Interviewer: What surface does this nanobody cover on its target, the Clp protease adapter protein ClpS from Agrococcus?

Designer: It lies across strands bearing a tryptophan, a neighbouring acidic loop, and the end of a helix with the loop that follows. Every structure and binding outcome here is a computer prediction, not a measurement.

Interviewer: The target sequence is: MTADTAEVPELTATSLGGDWATILWDDPVTLRPYVVRVLMRRFGYTASRADELTAQAEREGRAAVAHGSREEQEMHVAALHADGLVATLEKVPA

The starting nanobody is: QVQLVESGGGLVQAGGTLKLSCAASGSTSSIYLMAWYRQAPGKQRELVASITRYGRTHYADSVKGRFTISKDNAENTLYLRMNSLKPEDTAVYYCKALVRRGSPISEYWGQGTQVTVSS

Backbone model:
Amino acid sequence: MTADTAEVPELTATSLGGDWATILWDDPVTLRPYVVRVLMRRFGYTASRADELTAQAEREGRAAVAHGSREEQEMHVAALHADGLVATLEKVPA
Amino acid sequence: QVQLVESGGGLVQAGGTLKLSCAASGSTSSIYLMAWYRQAPGKQRELVASITRYGRTHYADSVKGRFTISKDNAENTLYLRMNSLKPEDTAVYYCKALVRRGSPISEYWGQGTQVTVSS
């Protein structure tokens, strides 16, 4: 079931569907083009949006790449880990 | 492969201070990120603070300005200094490590240490 795959979540925004976020962490070991392709494949972002999120992670150390239910974000974190990307699960602030 | 042992929990009055420790052992050279999580009764486990091997930190909004995460790389020990404790900080606190030795990234968790803040 895929919904809202073109949307880029903001950590400060209250979202429909859940209070949790998938956080991607900057990791110098991973190549930027690879990270961009993973974000496009896993979350359905355009190349431009995936590049913006990757750049944000590089610039700020981390970026929120999805939000929704805890169960969905746990699955996203596990998938990113399987792809060799460092990710964590976080509750979105109220 | 990686073992995490938390300590330093206990009973403290509101406004008080505690310092939690998490000793990491085993294959610690590949730890990328360490974090403190907590779980209050009846609630889901939530992030408190995290620190990367490069020193970047992040804090949950509920603890910013009161809690400080740090790591002693020589001793492979993660710390959480908790000031101005409130009853809502009462929880079991868990240490987590993310280990990068290729793909996949592995998670390791400690057993937890109880923090109880009385009013």

Numbering runs sequentially along each chain, with no antibody scheme, and each round alters the parent sequence, the best design so far. In round one, the binder's CDR3 residue Arg100 forms a salt bridge with the target's Asp27, touches Val29 and hydrogen-bonds to the Gly84 backbone. After Arg100→Lys, does predicted binding go down?

Designer: No, it goes up, and Lys100 enters the parent sequence. Lysine keeps the Asp27 and Gly84 links and adds a hydrogen bond to the target's Thr30, while the binder's Tyr54 gains one to Asp27. The positive charge still suits the acidic loop, and these local adjustments may explain the gain.

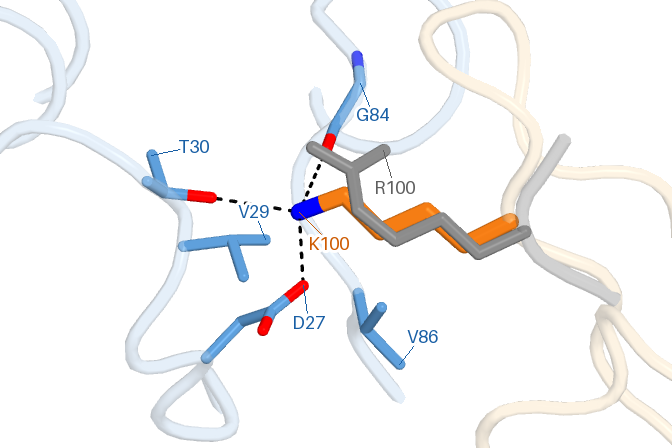
Arg100→Lys, with the old side chain gray, the new one orange, and target residues including Asp27, Thr30 and Gly84 blue. Dashes in these pictures mark polar contacts in a single prediction; the text follows the consensus of the predictions, so the two can differ.

Interviewer: Leu33 in CDR1 rests on the target's Trp25. Ile105 in CDR3 shares a backbone hydrogen bond with the target's His81 and packs there and along Gly84 to Val86. Does Leu33→Pro + Ile105→Val improve or worsen predicted binding?

Designer: It worsens it. Val105 keeps those contacts and Pro33 touches Trp25 and Val86, but CDR2 loses hydrogen bonds to the target's Asp27 and Arg62. Proline may distort its loop, though either replacement could be responsible.

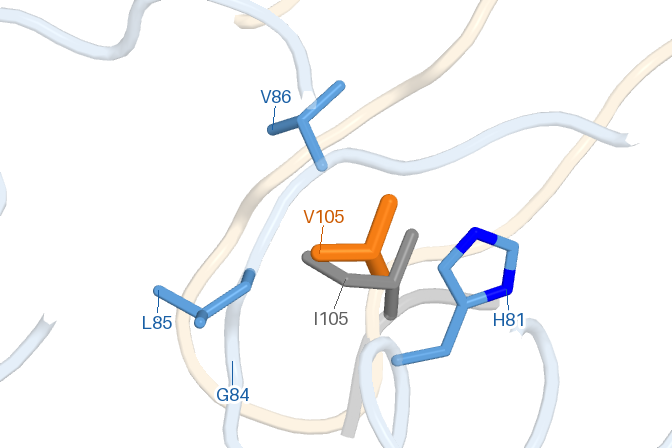
Ile105→Val beside the target's His81, Gly84, Leu85 and Val86.

Interviewer: His58 in CDR2 hydrogen-bonds to the target's Arg62 and Glu90, while Pro104 in CDR3 only grazes His81 and Ala82. Does His58→Asn + Pro104→Arg weaken binding?

Designer: Yes, greatly, in the prediction, and no reliable binding arrangement emerges. Asparagine may be too short to reach histidine's partners, but this round cannot separate the two changes.

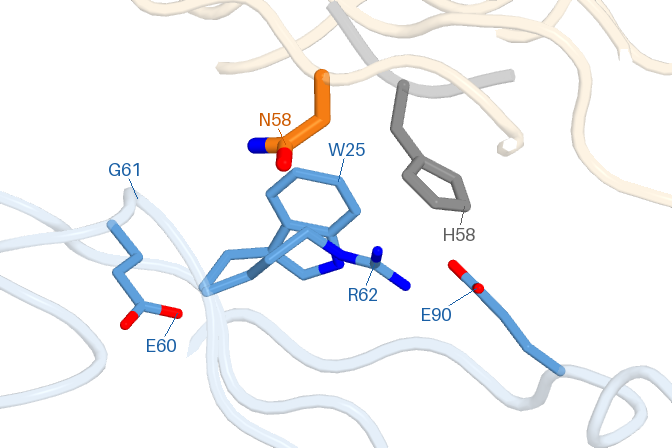
His58→Asn near the target's Trp25, Arg62 and Glu90.

Interviewer: Would Ile105→His alone, at that contact with the target's His81 and Gly84 to Val86, be a step backward?

Designer: Yes, predicted binding falls sharply, and the nanobody's placement becomes uncertain. A polar ring probably fits poorly where an aliphatic side chain lay against a largely nonpolar patch.

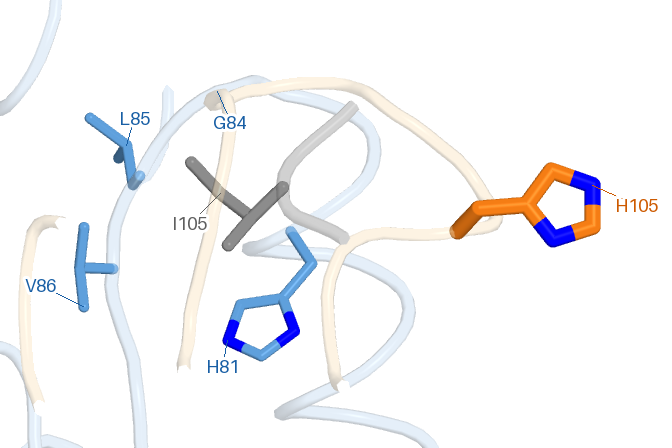
Ile105→His, laid onto the earlier design's pose, by the target's His81, Gly84, Leu85 and Val86.

Interviewer: Back at the binder's Leu33, which leans on the target's Trp25, does binding drop after Leu33→Tyr?

Designer: Yes, it is predicted to drop, with no trustworthy pose to inspect. The space beside Trp25 may suit leucine's shape better than a bulky ring.

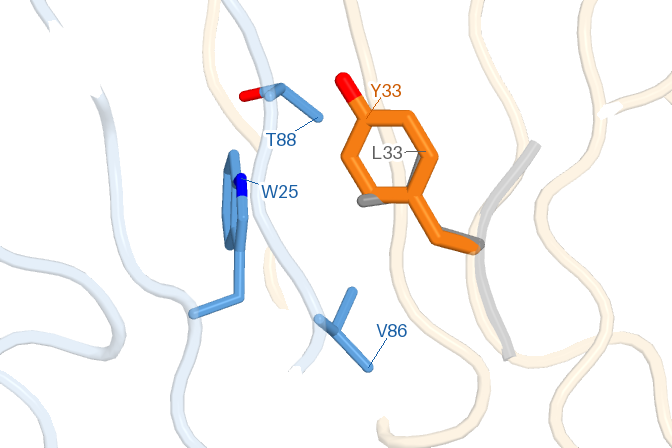
Leu33→Tyr near the target's Trp25, Val86 and Thr88.

Interviewer: Arg56 in CDR2 hydrogen-bonds to the backbone of the target's Glu60 and touches Glu60 and Gly61. Ile105 still sits against His81. Does Arg56→Lys + Ile105→Tyr help or hurt?

Designer: It hurts predicted binding badly, and the complex cannot be placed with confidence. Given the histidine result, I suspect the ring at 105, though Lys56 may contribute.

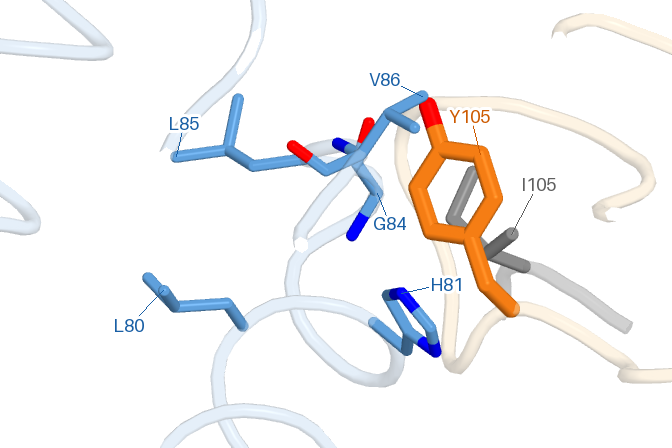
Ile105→Tyr, laid onto the earlier design's pose, near the target's His81, Leu85 and Val86.

Interviewer: Leu98 in CDR3 packs against the target's His81, and Arg56 remains by Glu60 and Gly61. Does Arg56→His + Leu98→Pro weaken binding?

Designer: Yes, a large loss is predicted, again without a dependable structure. Proline removes a backbone hydrogen-bond donor and could misshape the base of CDR3, but its share is unknown.

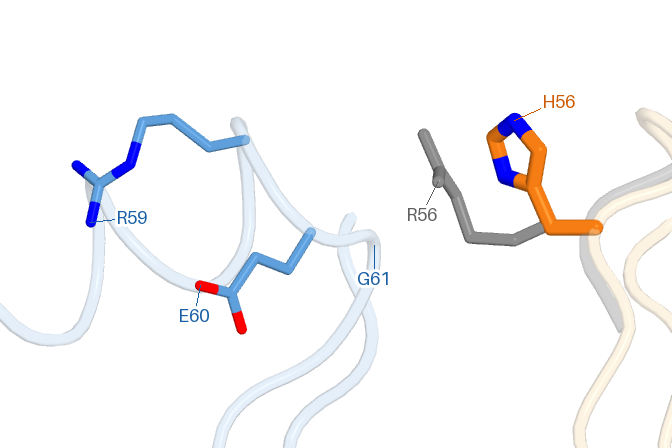
Arg56→His, laid onto the earlier design's pose, beside the target's Arg59, Glu60 and Gly61.

Interviewer: Tyr32 in CDR1 hydrogen-bonds to the backbone of the target's Asp26 and touches Asp27 and Val86. Would Tyr32→Lys set the binder back?

Designer: No, it is a predicted step forward, and Lys32 joins the parent sequence. It still touches both residues and forms a salt bridge with Asp27, while the binder's Lys100 loses its own bridge and its Thr30 bond. Leu33 now also reaches the target's Val86 and Thr88. A well-placed charge and fuller packing probably outweigh the losses.

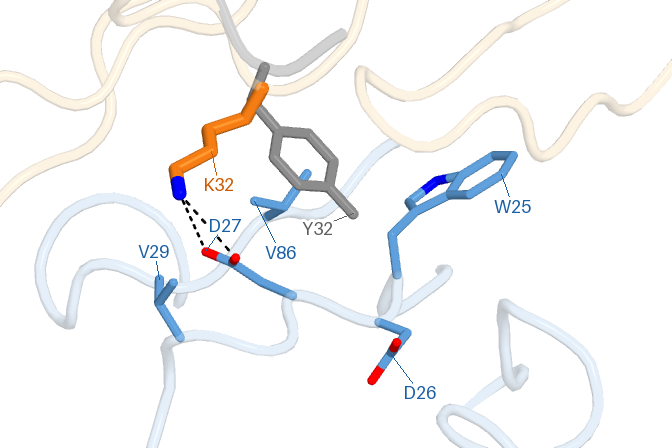
Tyr32→Lys among the target's Trp25, Asp26, Asp27 and Val86.

Interviewer: The binder's Lys100 now contacts just the target's Gly84, and Arg56 meets Gly61 and the Glu60 backbone. After Arg56→Leu + Lys100→Arg, does binding go down?

Designer: No, it stays about level in the prediction, so the parent sequence stands. Leu56 trades the hydrogen bond for packing on the target's Trp25. Arg100 bridges to Asp27, but the binder's Ser103 loses a backbone hydrogen bond with Gly84. These exchanges may cancel.

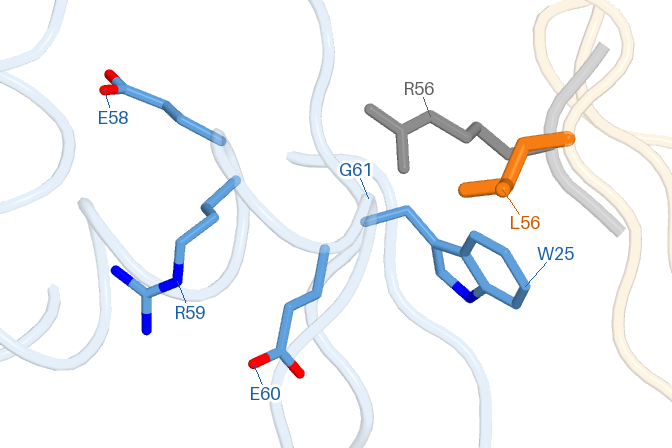
Arg56→Leu near the target's Trp25, Glu60 and Gly61.

Interviewer: Does Lys100→Arg alone, at that Gly84 contact, improve or worsen binding?

Designer: Neither; the prediction looks neutral, and lysine stays. Again the Asp27 bridge appears and the Ser103 bond goes. With Lys32 already pairing with Asp27, either positive residue seems to serve at 100.

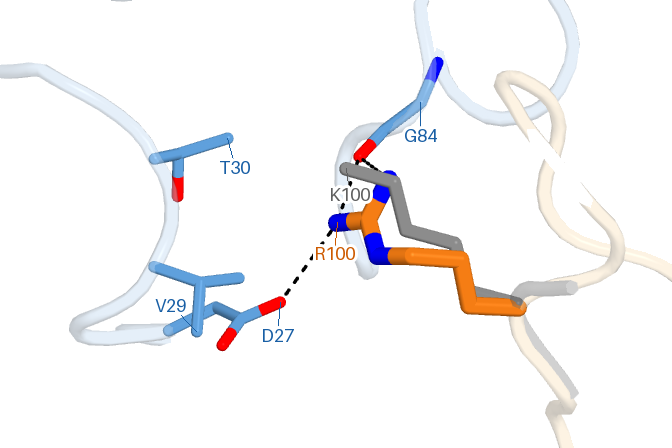
Lys100→Arg beside the target's Asp27, Thr30 and Gly84.

Interviewer: The binder's Leu33 touches the target's Trp25, Val86 and Thr88, and Ser50 in CDR2 also touches Trp25. Does Leu33→Ile + Ser50→Asp weaken binding?

Designer: Yes, severely, according to the prediction. Both still meet Trp25, but Ile33 misses Thr88. Burying a carboxylate against a tryptophan face is probably costly, although the altered shape at 33 may matter too.

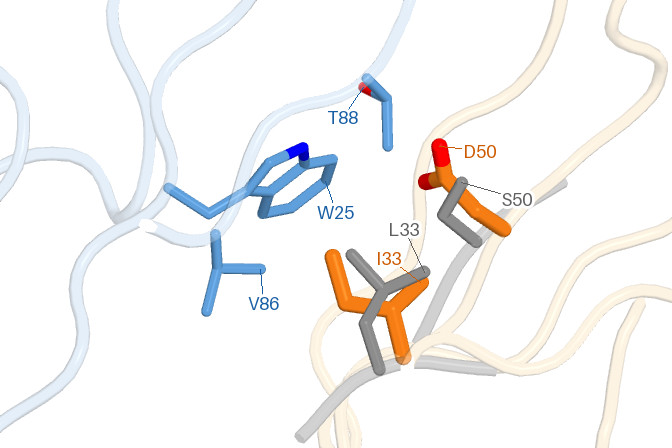
Leu33→Ile + Ser50→Asp around the target's Trp25, Val86 and Thr88.

Interviewer: The binder's Lys32 pairs with the target's Asp27 and touches Val86, while Ile105 lies against His81 and Gly84. Would Lys32→His + Ile105→Tyr be a step backward?

Designer: Yes, a long one for predicted binding, and no convincing pose remains. Histidine is mostly uncharged, so would pair less well with Asp27, and 105 again carries a ring. Either could be the cause.

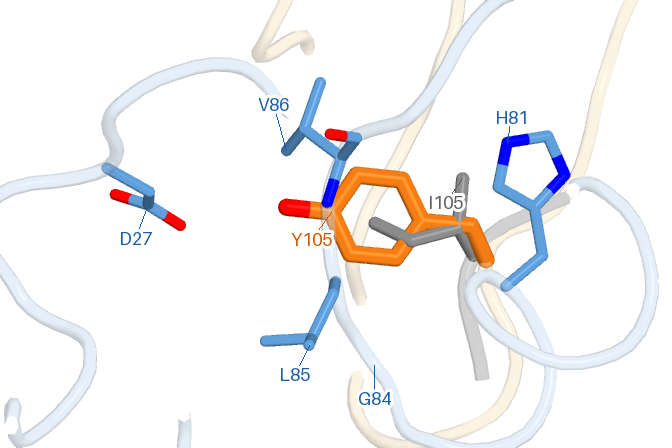
Ile105→Tyr, laid onto the earlier design's pose, with the target's Asp27, His81 and Gly84 to Val86.

Interviewer: In CDR3, Lys100 bonds to the target's Gly84 backbone and Glu107 just brushes His81. After Lys100→Thr + Glu107→Ala, does binding fall?

Designer: Yes, it is expected to fall. Neither new residue holds a lasting contact with the target. Threonine probably lacks the reach and charge that lysine and arginine share, though Ala107 is not tested separately.

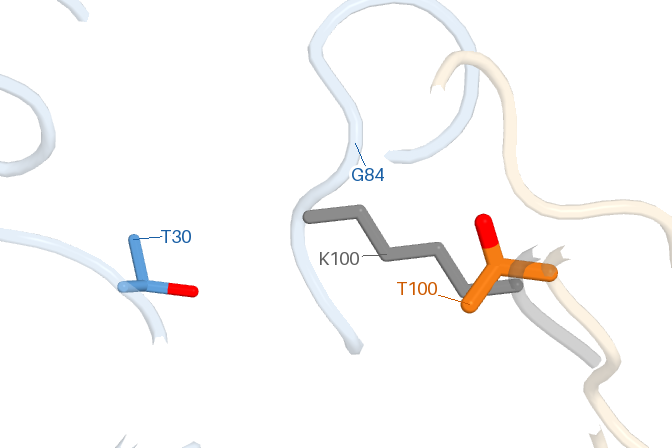
Lys100→Thr near the target's Thr30 and Gly84.

Interviewer: Tyr54 in CDR2 hydrogen-bonds to the target's Asp27 and rests on Pro28, and Ile105 contacts His81 and Gly84. Is Tyr54→Trp + Ile105→Leu better or worse for binding?

Designer: Worse, as modelled. Trp54 touches Asp27 and Pro28 without the hydrogen bond. Leu105 also reaches Leu85 and Val86, but the binder's Ser103 loses its Gly84 bond. The added packing may not repay the lost polar contacts.

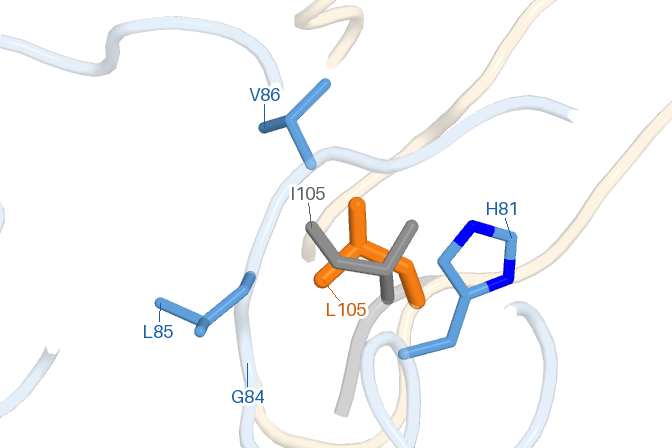
Ile105→Leu against the target's His81, Gly84, Leu85 and Val86.

Interviewer: The binder's Lys100 bonds to the target's Gly84, and Pro104 skims His81, Ala82 and Gly84. Does Lys100→Arg + Pro104→Arg weaken binding?

Designer: No, it strengthens predicted binding, and both enter the parent sequence. Arg100 bridges to Asp27 and keeps the Gly84 bond, while Arg104 packs on Ala82. Since Arg100 alone is neutral, Arg104 seems to make the difference, at least in this pairing. Its modest contact hardly explains that; removing proline might relax the loop.

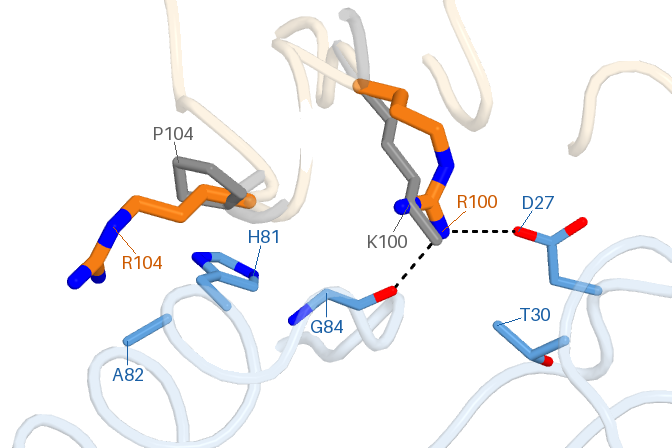
Lys100→Arg + Pro104→Arg with the target's Asp27, His81, Ala82 and Gly84.

Interviewer: Would Leu33→Ile alone, where leucine spans the target's Trp25, Val86 and Thr88, be a setback?

Designer: Yes, predicted binding worsens. Ile33 keeps only Trp25, and the binder's Ser50 and His58 lose contact with that ring. Branching nearer the backbone apparently fills this space less well. The steeper fall in the earlier pairing hints that Asp50 adds its own penalty.

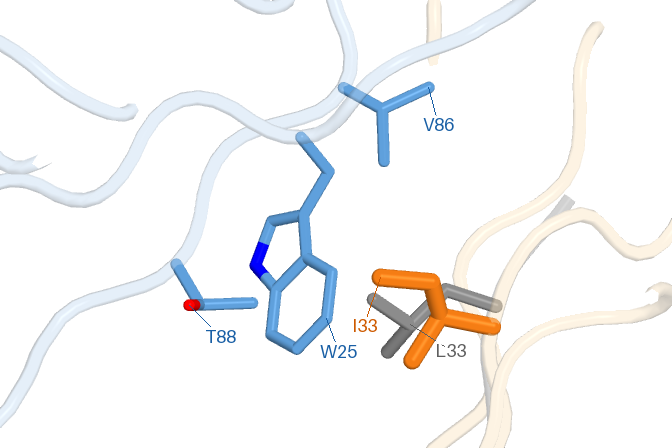
Leu33→Ile beside the target's Trp25, Val86 and Thr88.

Interviewer: Thr52 in CDR2 also packs on the target's Trp25. After Thr52→Asn, does binding go down?

Designer: Yes, steeply, in the prediction. The nanobody shifts, Asn52 touches the target's Pro28 instead, and the binder's Lys32 and Leu33 both leave Val86. With these neighbours, asparagine seems unable to maintain the packing on Trp25.

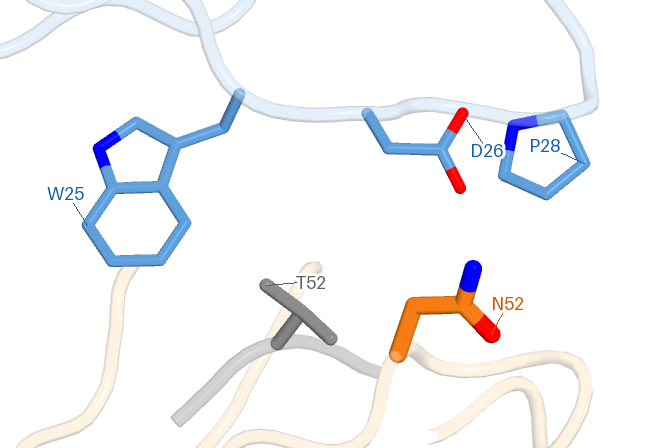
Thr52→Asn near the target's Trp25, Asp26 and Pro28.

Interviewer: The binder's Arg56 still meets the target's Gly61 and Glu60 backbone. Does Arg56→Leu alone improve or worsen binding?

Designer: Neither; predicted binding is about the same, and it is not kept. Leu56 packs on Trp25 and Gly61, perhaps offsetting both the lost Glu60 bond and the one between the binder's Tyr54 and Asp27.

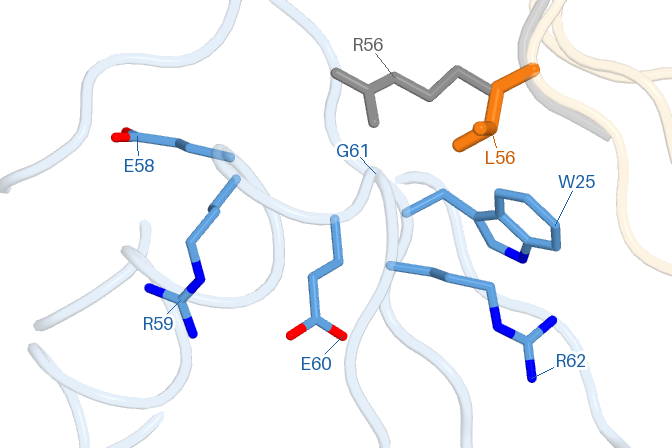
Arg56→Leu by the target's Trp25, Glu60, Gly61 and Arg62.

Interviewer: With the binder's Thr52 on Trp25 and Arg56 by Glu60 and Gly61, does Thr52→Asn + Arg56→Leu weaken binding?

Designer: No, it is predicted to strengthen it, and both are kept. Asn52 now stays on Trp25, while Leu56 covers Trp25, Gly61 and Arg62. The framework's Gln44 gains a hydrogen bond to the target's Arg70, although Tyr54 and His58 lose theirs to Asp27 and Arg62. Neither replacement helps alone, so leucine may supply packing that lets asparagine settle.

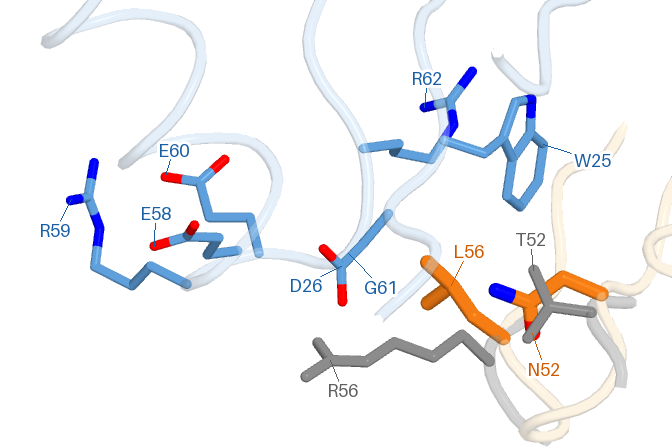
Thr52→Asn + Arg56→Leu around the target's Trp25, Gly61 and Arg62.

Interviewer: Which design comes out best overall?

Designer: That one, with a confidently modelled interface and far better predicted binding than the start. It carries Tyr32→Lys + Thr52→Asn + Arg56→Leu + Pro104→Arg, with position 100 back to arginine.

Its sequence is: QVQLVESGGGLVQAGGTLKLSCAASGSTSSIKLMAWYRQAPGKQRELVASINRYGLTHYADSVKGRFTISKDNAENTLYLRMNSLKPEDTAVYYCKALVRRGSRISEYWGQGTQVTVSS

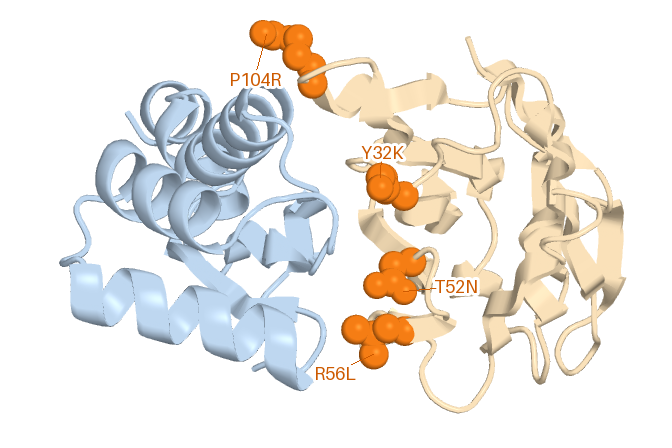
The whole final complex, with the target pale blue, the binder pale orange and side chains that differ from the start as orange spheres.

Interviewer: What does this target want from a binder?

Designer: The predictions favor close packing around the target's Trp25, with leucine at binder position 33, serine at 50, and Asn52 only together with Leu56. They favor positive side chains at 32 and 100, facing the target's Asp27 and Gly84 backbone. In CDR3 they favor Arg104 by the target's Ala82 and isoleucine at 105, whose backbone bonds to His81. Keeping the binder's Tyr54 on Pro28, His58 by Glu90 and Leu98 on His81 also looks prudent, though these change only in pairs.

They disfavor rings at 105 and isoleucine or tyrosine at 33. Less certainly, they argue against proline at 33 or 98, an acid at 50 and a short, uncharged residue at 100.